Client: The target is the ribosomal silencing factor RsfS from Lentisphaerota, a protein known for keeping the two ribosomal subunits apart. The binder is a 69-residue minibinder. How does the starting design sit?
Target sequence: MKADVPGKAEELAFICAKTADDHKADNVITLKVSGLSVITDYFVLCTGNSIPHLSAISDSVIREVRAKMNVRPRVVDGTAASLWTVVDFGSVIVHVLSPAMREQYQLESLWGDAPKIETLKLLAKKSL
Starting design: MDEEARRRFELAMRLYRFVYGEFPLPESRRYFARLLYPIIRSALGRIEDPEARRAAERAIRELERYLRQ

Consultant: Its first two helices and the loop between them do the touching. On helix 1, binder R8, L11, R14, L15 and F18 run along target W84, M101, Q104, Y105 and L110. In the loop, F23 meets target W84, while L25, E27 and S28 gather at target D77. On helix 2, Y31, F32, R34, L35 and I39 cover target I39, F43, I93, H95, L110 and W111. Every structure and every binding outcome we discuss is a computer prediction; none of it has been measured.

Client: The first trial is S28T, in the loop. S28 contacts target D77 and hydrogen-bonds to it through both backbone and side chain. Is S28T an upgrade?

Consultant: No, it's predicted to be more of a sidegrade, so the parent stays as it is. T28 still touches D77 and keeps a hydrogen bond to it, but the backbone one is gone. Both side chains carry a hydroxyl, which probably explains the similar result.

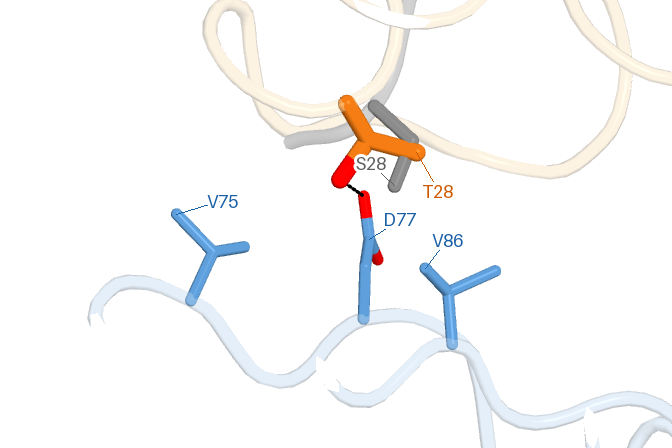
Close-up of S28T, with the old side chain in gray, the new one in orange, and target residues V75, D77 and V86 in blue. Throughout, dashed lines are the polar contacts of just the one model drawn; some don't hold up in repeat predictions, and the text doesn't count them.

Client: Next door is E27R. E27 lies against target D77 and gives it a backbone hydrogen bond. Does the mutation hurt the binder's binding?

Consultant: No, the prediction is that it helps, and E27R joins the parent. R27 keeps the backbone bond to D77, adds contact with target V75, and its side chain hydrogen-bonds to the backbone of target V76. A positive charge likely suits D77 better than a negative one.

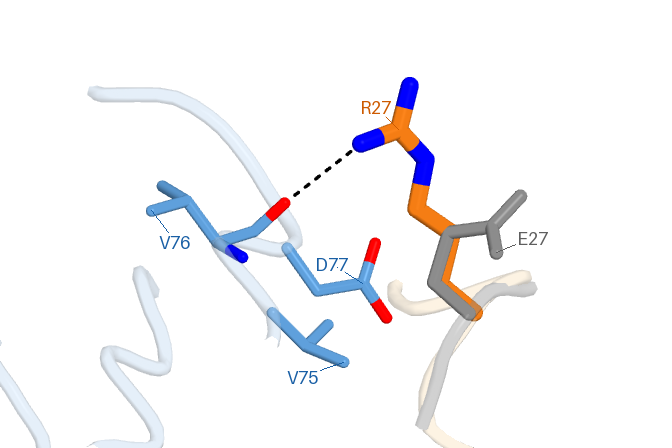
Close-up of E27R beside target residues V75, V76 and D77.

Client: Now L67A, on helix 3, where L67 has no steady contact with the target. Does it leave the binding affinity intact?

Consultant: Yes, predicted affinity is essentially intact, and the parent doesn't change. A67 doesn't touch the target either, which fits the flat result. Elsewhere, binder F32 picks up contact with target V86.

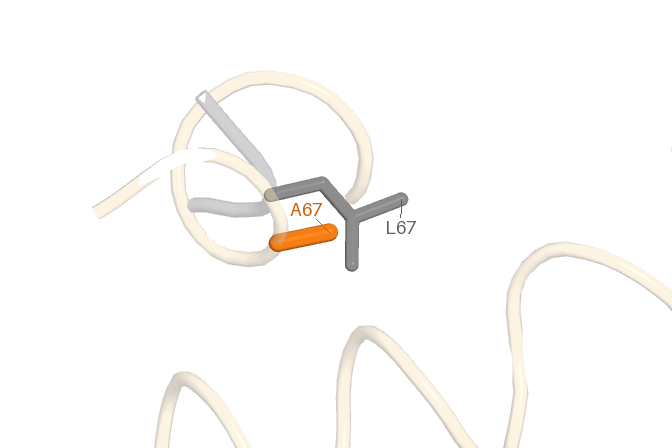
Close-up of L67A, with no target residue near enough to be drawn.

Client: Y31F is on helix 2. Y31 sits among target I39, F43, I93 and H95, with a hydrogen bond to H95. Would you expect the mutation to loosen this binder's hold on the target?

Consultant: Yes, the model has it loosening, so the parent keeps Y31. F31 touches the same four residues but has no hydroxyl, and the bond to H95 disappears. That lost bond is the likely cause.

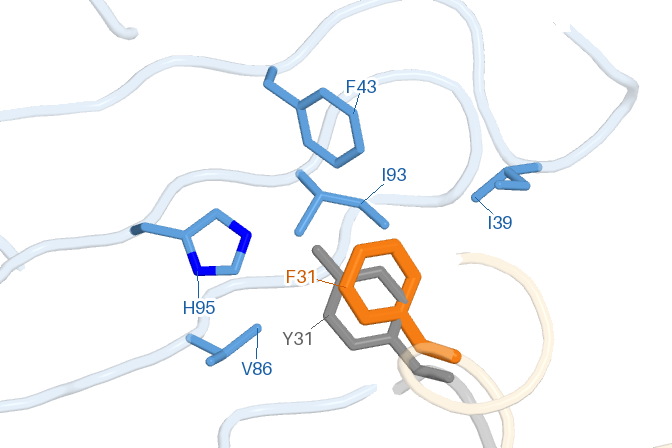
Close-up of Y31F among target residues I39, F43, V86, I93 and H95.

Client: Back in the loop, P26D. P26 only grazes target D77. How's binding affected?

Consultant: Negatively, by prediction, and the parent stands. D26 actually gains a backbone hydrogen bond to D77, and F32 gains V86, while R14 loses contact with target Q104. Those contacts don't clearly explain the loss; a second negative charge near D77 may be part of it.

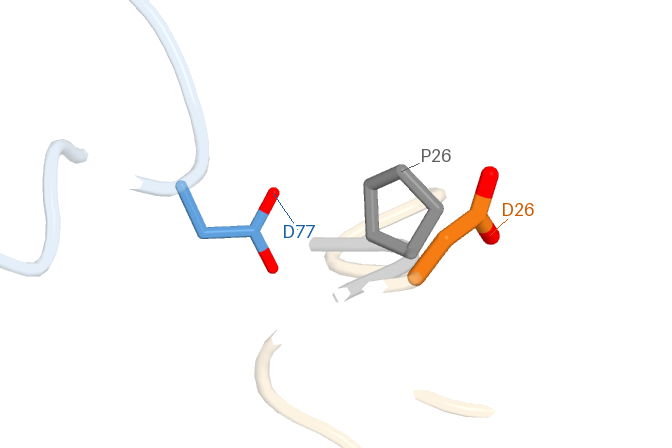
Close-up of P26D next to target residue D77.

Client: This trial pairs R8Y, on helix 1, with P26T. The side chain of R8 hydrogen-bonds to the backbone of target L110, and P26 still only grazes D77. What's the binding outcome?

Consultant: A predicted reduction, so neither mutation is kept. Y8 loses the bond to L110 and rests on target S109 instead, while T26 gains a backbone hydrogen bond to D77. The lost arginine bond is a plausible cause, but the pair can't be separated.

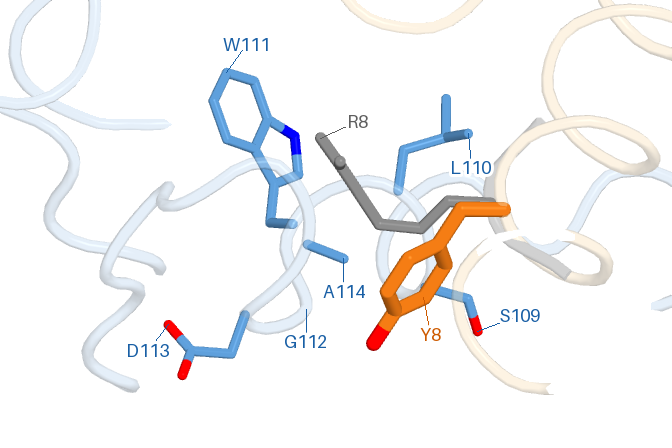
Close-up of R8Y near target residues S109, L110, W111, G112, D113 and A114.

Client: Another pair: E4R, near the start of helix 1, with L67A again. Neither E4 nor L67 has a steady target contact. Is the pair an upgrade?

Consultant: Yes, a predicted upgrade, and both mutations enter the parent. R4 forms a salt bridge with target D113, while A67 still touches nothing. Since L67A alone is neutral on this same parent, the gain probably comes from E4R, whose positive charge complements D113.

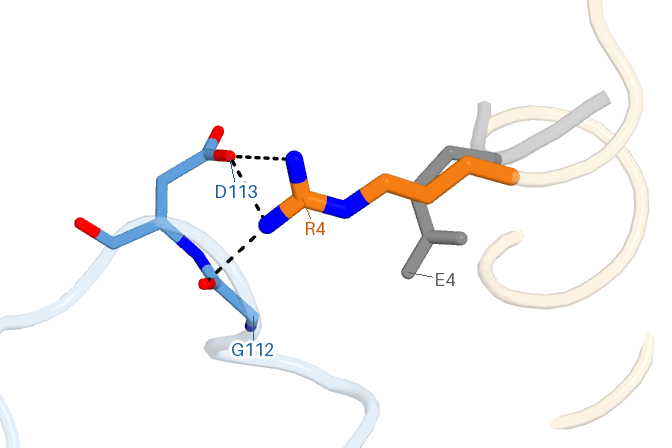
Close-up of E4R facing target residues G112 and D113.

Client: L15F on helix 1 comes with R27E. L15 touches target W84 and Y105; R27 reaches V75, the backbone of V76, and D77. Does the pair hurt the binder's binding?

Consultant: Yes, the prediction is a large loss, and the parent is unchanged. F15 spreads onto target L107 and L110 as well, but E27 gives up V75 and V76. Restoring the negative charge near D77 likely costs something; how much the bulkier F15 adds isn't isolated.

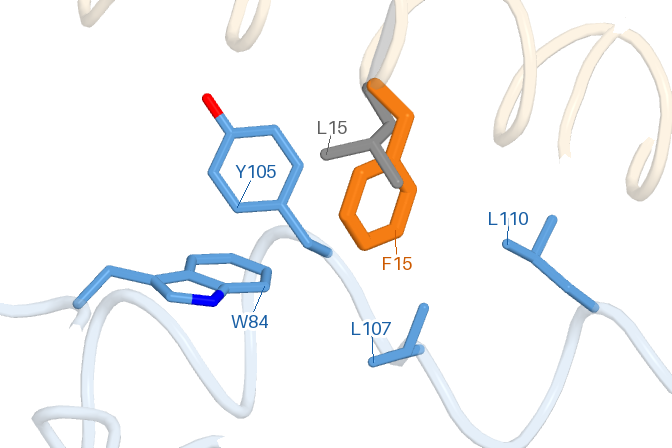
Close-up of L15F near target residues W84, Y105, L107 and L110.

Client: F18L, also on helix 1. F18 touches target W84, M101 and Y105. Does that leave the affinity intact?

Consultant: No, predicted affinity drops sharply, so F18 stays in the parent. L18 holds only Y105, and R14 loses its contact there. Binder L11, L15 and F23 pick up L110, L107 and M101 respectively, without making up for it. Losing a large aromatic side chain is the likely cause.

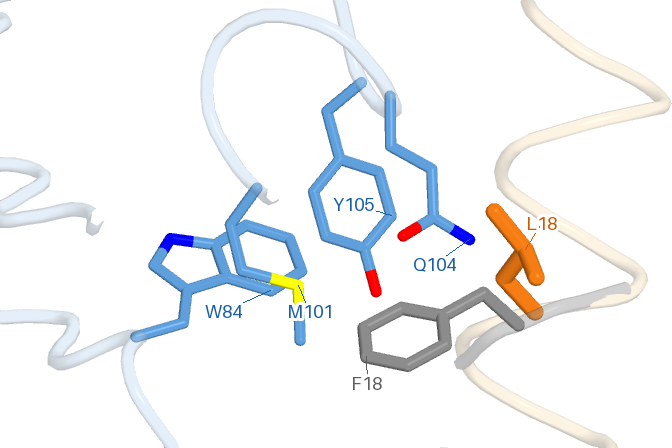
Close-up of F18L beside target residues W84, M101, Q104 and Y105.

Client: Same position, now F18M, against the same three target residues. Would you expect it to loosen the hold?

Consultant: Yes, by a wide margin in the model, and the parent keeps F18. M18 still meets W84 and Y105 but loses M101. L15 gains L107, and binder I39 loses L110. Methionine is long but not aromatic, which may be what's missing.

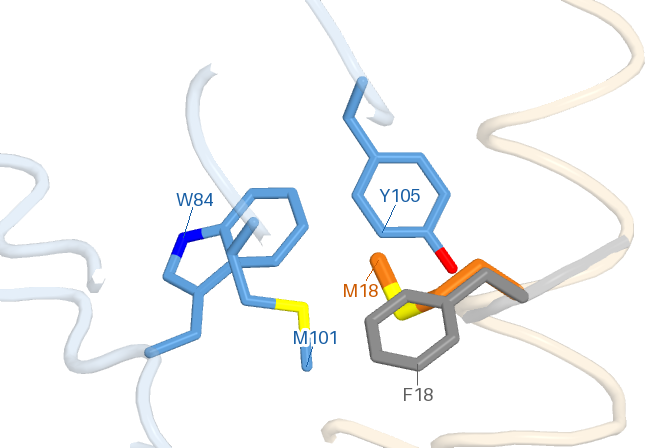
Close-up of F18M beside target residues W84, M101 and Y105.

Client: L35F is on helix 2, where L35 touches target I39 and W111. How's binding affected?

Consultant: Negatively, according to the prediction, and the parent holds. F35 keeps both contacts and adds target L110, so the contacts don't explain the loss. The larger ring may simply be too bulky here.

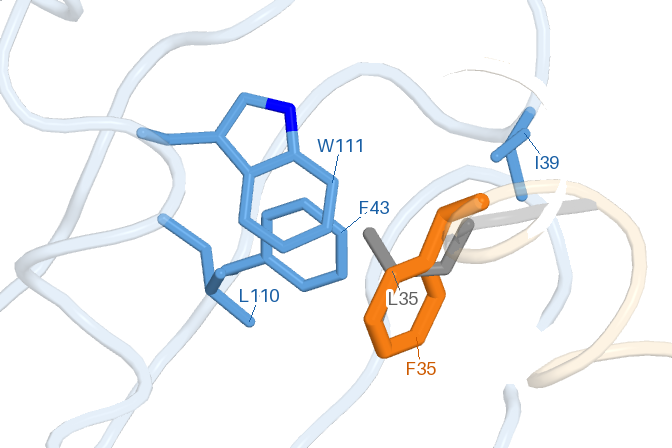
Close-up of L35F among target residues I39, F43, L110 and W111.

Client: Two leucines shrink together: L15V and L35V. L15 touches target W84 and Y105; L35 touches I39 and W111. What's the binding outcome?

Consultant: A large predicted reduction, and neither is kept. V15 loses W84 and V35 loses I39. S28 also loses its contact with D77, and F32 its contact with V86, while L11 gains Y105. Smaller side chains probably fill the interface less well, though the two can't be told apart.

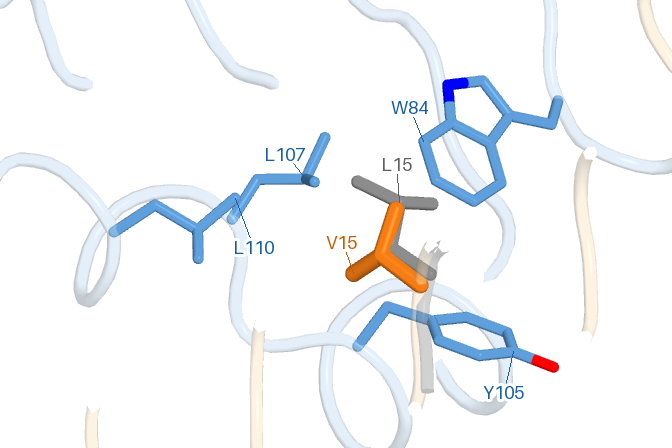
Close-up of L15V near target residues W84, Y105, L107 and L110.

Client: S28G returns to the loop, where S28 has its two kinds of hydrogen bond to target D77. Is it an upgrade?

Consultant: No, a steep downgrade by prediction, so S28 remains. The model doesn't place G28 reliably, so its contacts can't be read. Glycine has no side chain to offer D77, which is probably much of the problem.

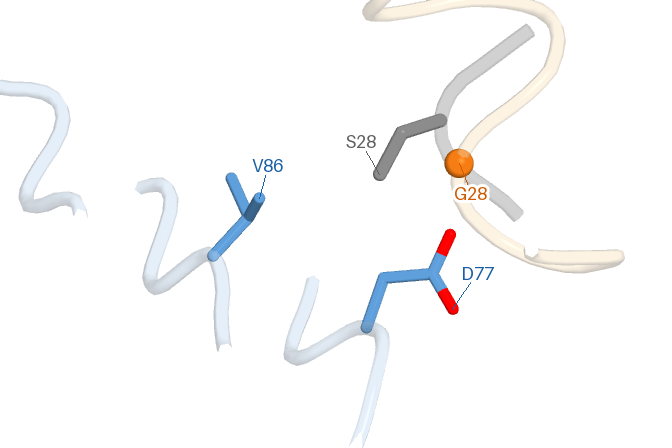
Close-up of S28G near target residues D77 and V86.

Client: R27Y, then. R27 touches target V75 and D77, with hydrogen bonds to D77 and to the backbone of V76. Does the mutation hurt binding?

Consultant: Yes, it's predicted to, and R27 stays in the parent. Y27 keeps its backbone bond and contact with D77 but loses V75 and V76. It also lacks the positive charge that likely suits D77.

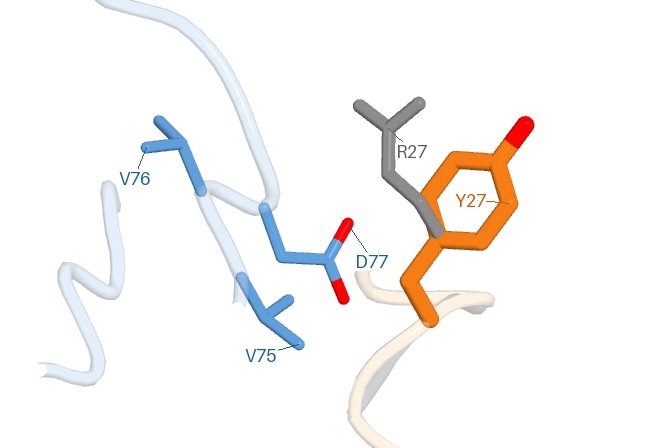
Close-up of R27Y beside target residues V75, V76 and D77.

Client: R14L pairs with Y31H. R14 touches target Q104 and Y105, its side chain bonding to the backbone of Q104; Y31 has I39, F43, I93 and H95. Does that leave affinity intact?

Consultant: No, predicted affinity falls a long way, and the parent is untouched. L14 keeps only Y105. H31 still hydrogen-bonds to H95 but loses I39 and its wider contact with H95. L35 gains L110. Leucine can't replace arginine's polar bond, a likely contributor, but the shares are unknown.

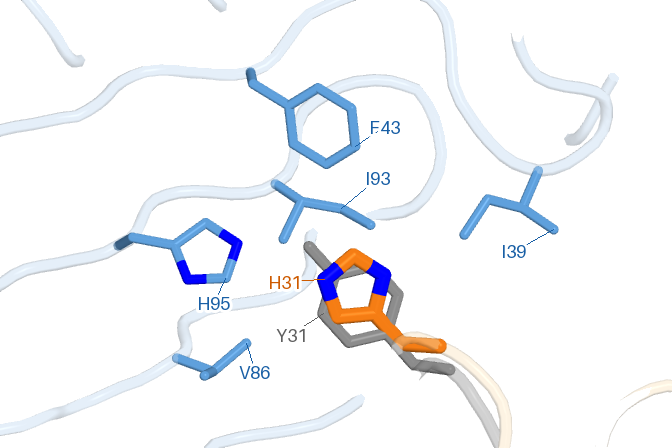
Close-up of Y31H among target residues I39, F43, V86, I93 and H95.

Client: F32L is on helix 2, where F32 covers target W84, V86 and H95. Would you expect it to loosen the hold?

Consultant: Yes, very much so in the model, and F32 stays. L32 isn't placed reliably, so there are no new contacts to read. The smaller, non-aromatic side chain probably covers that patch poorly.

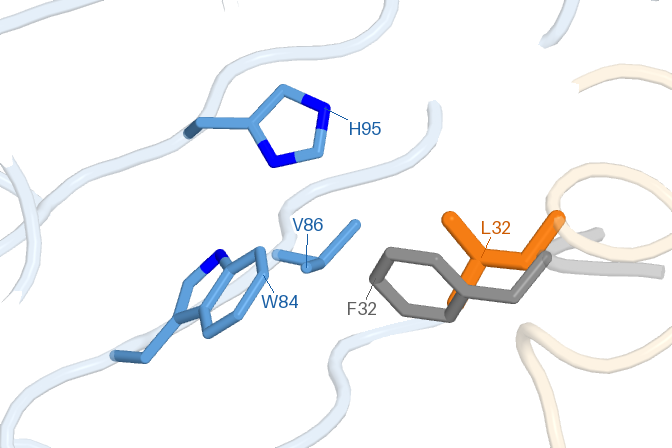
Close-up of F32L near target residues W84, V86 and H95.

Client: L25F is in the loop. L25 touches target D77, W84 and V86. How's binding affected?

Consultant: Positively, by prediction, and L25F joins the parent. F25 keeps all three contacts and adds target G78, although F18 lets go of M101. The larger aromatic surface likely suits this patch.

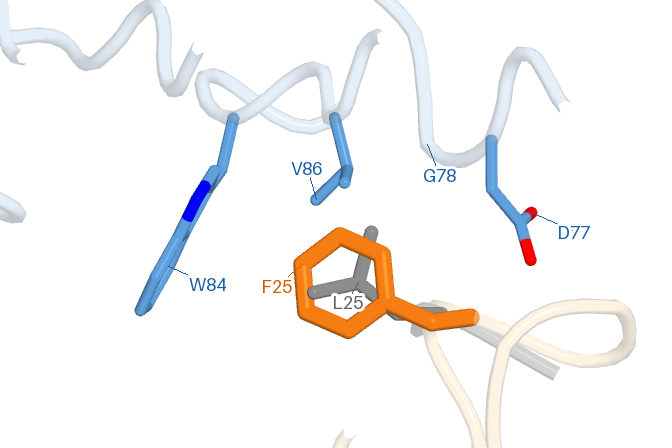
Close-up of L25F among target residues D77, G78, W84 and V86.

Client: With F25 in place, F18L comes up again. F18 now touches target W84 and Y105. What's the binding outcome?

Consultant: A predicted reduction, though a milder one than on the earlier parent, and F18 is retained. L18 touches the same two residues, so the contact list doesn't explain the loss. Phenylalanine's greater size and aromaticity remain the likely advantage.

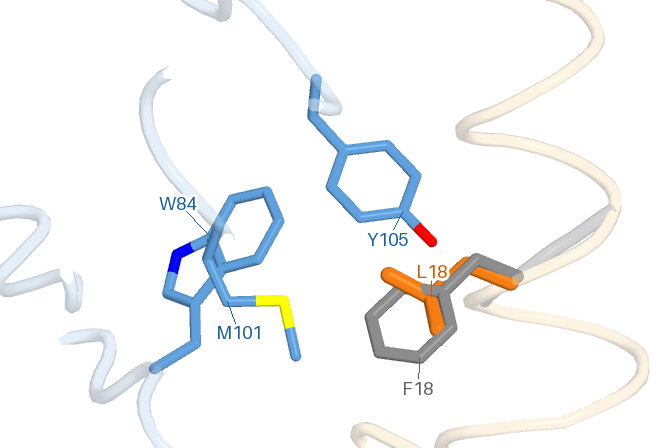
Close-up of F18L on the L25F parent, beside target residues W84, M101 and Y105.

Client: So which design ends up as the overall best?

Consultant: The parent carrying E4R, L25F, E27R and L67A, predicted to bind far better than the starting design.
Final design: MDERARRRFELAMRLYRFVYGEFPFPRSRRYFARLLYPIIRSALGRIEDPEARRAAERAIRELERYARQ

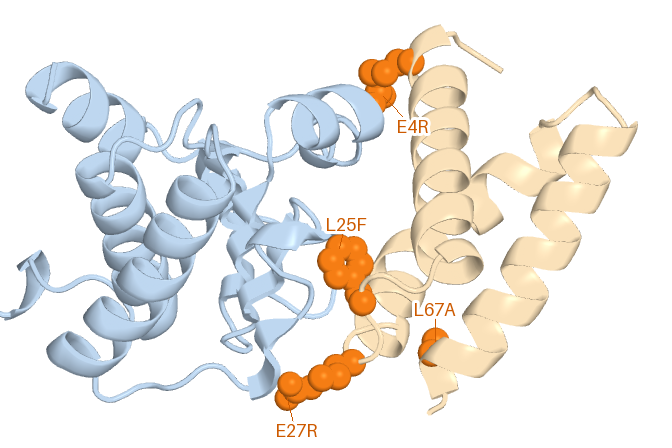
The whole final complex, with the target in pale blue, the binder in pale orange, and the side chains that differ from the start as orange spheres.

Client: What does this target want from a binder?

Consultant: The predictions favor aromatic side chains around target W84, V86 and Y105: phenylalanine at binder positions 18, 25 and 32. Leucine is worse in each place, and methionine fails at 18.

At target D77, they favor a small hydroxyl side chain at 28, serine or threonine, and never glycine. Arginine is favored at 27 over glutamate or tyrosine, even though in the final model only its backbone bond to D77 remains listed. Proline looks best left at 26, though threonine was tried there only alongside R8Y.

Tyrosine at 31 is favored for combining broad contact with a hydrogen bond to target H95. Arginine at 4 likely earns its place through target D113. Arginines at 8 and 14 bond to the target's backbone, but their replacements were tried only in pairs, so their value is less certain.

Leucine seems the right size at 35, where phenylalanine is worse, and perhaps at 15, where both alternatives came with other mutations. Position 67 is free to change. The things to avoid are negative charge near D77, shrunken aromatics, and the assumption that more contacts mean tighter predicted binding: L35F and P26D both gain contacts and still lose ground.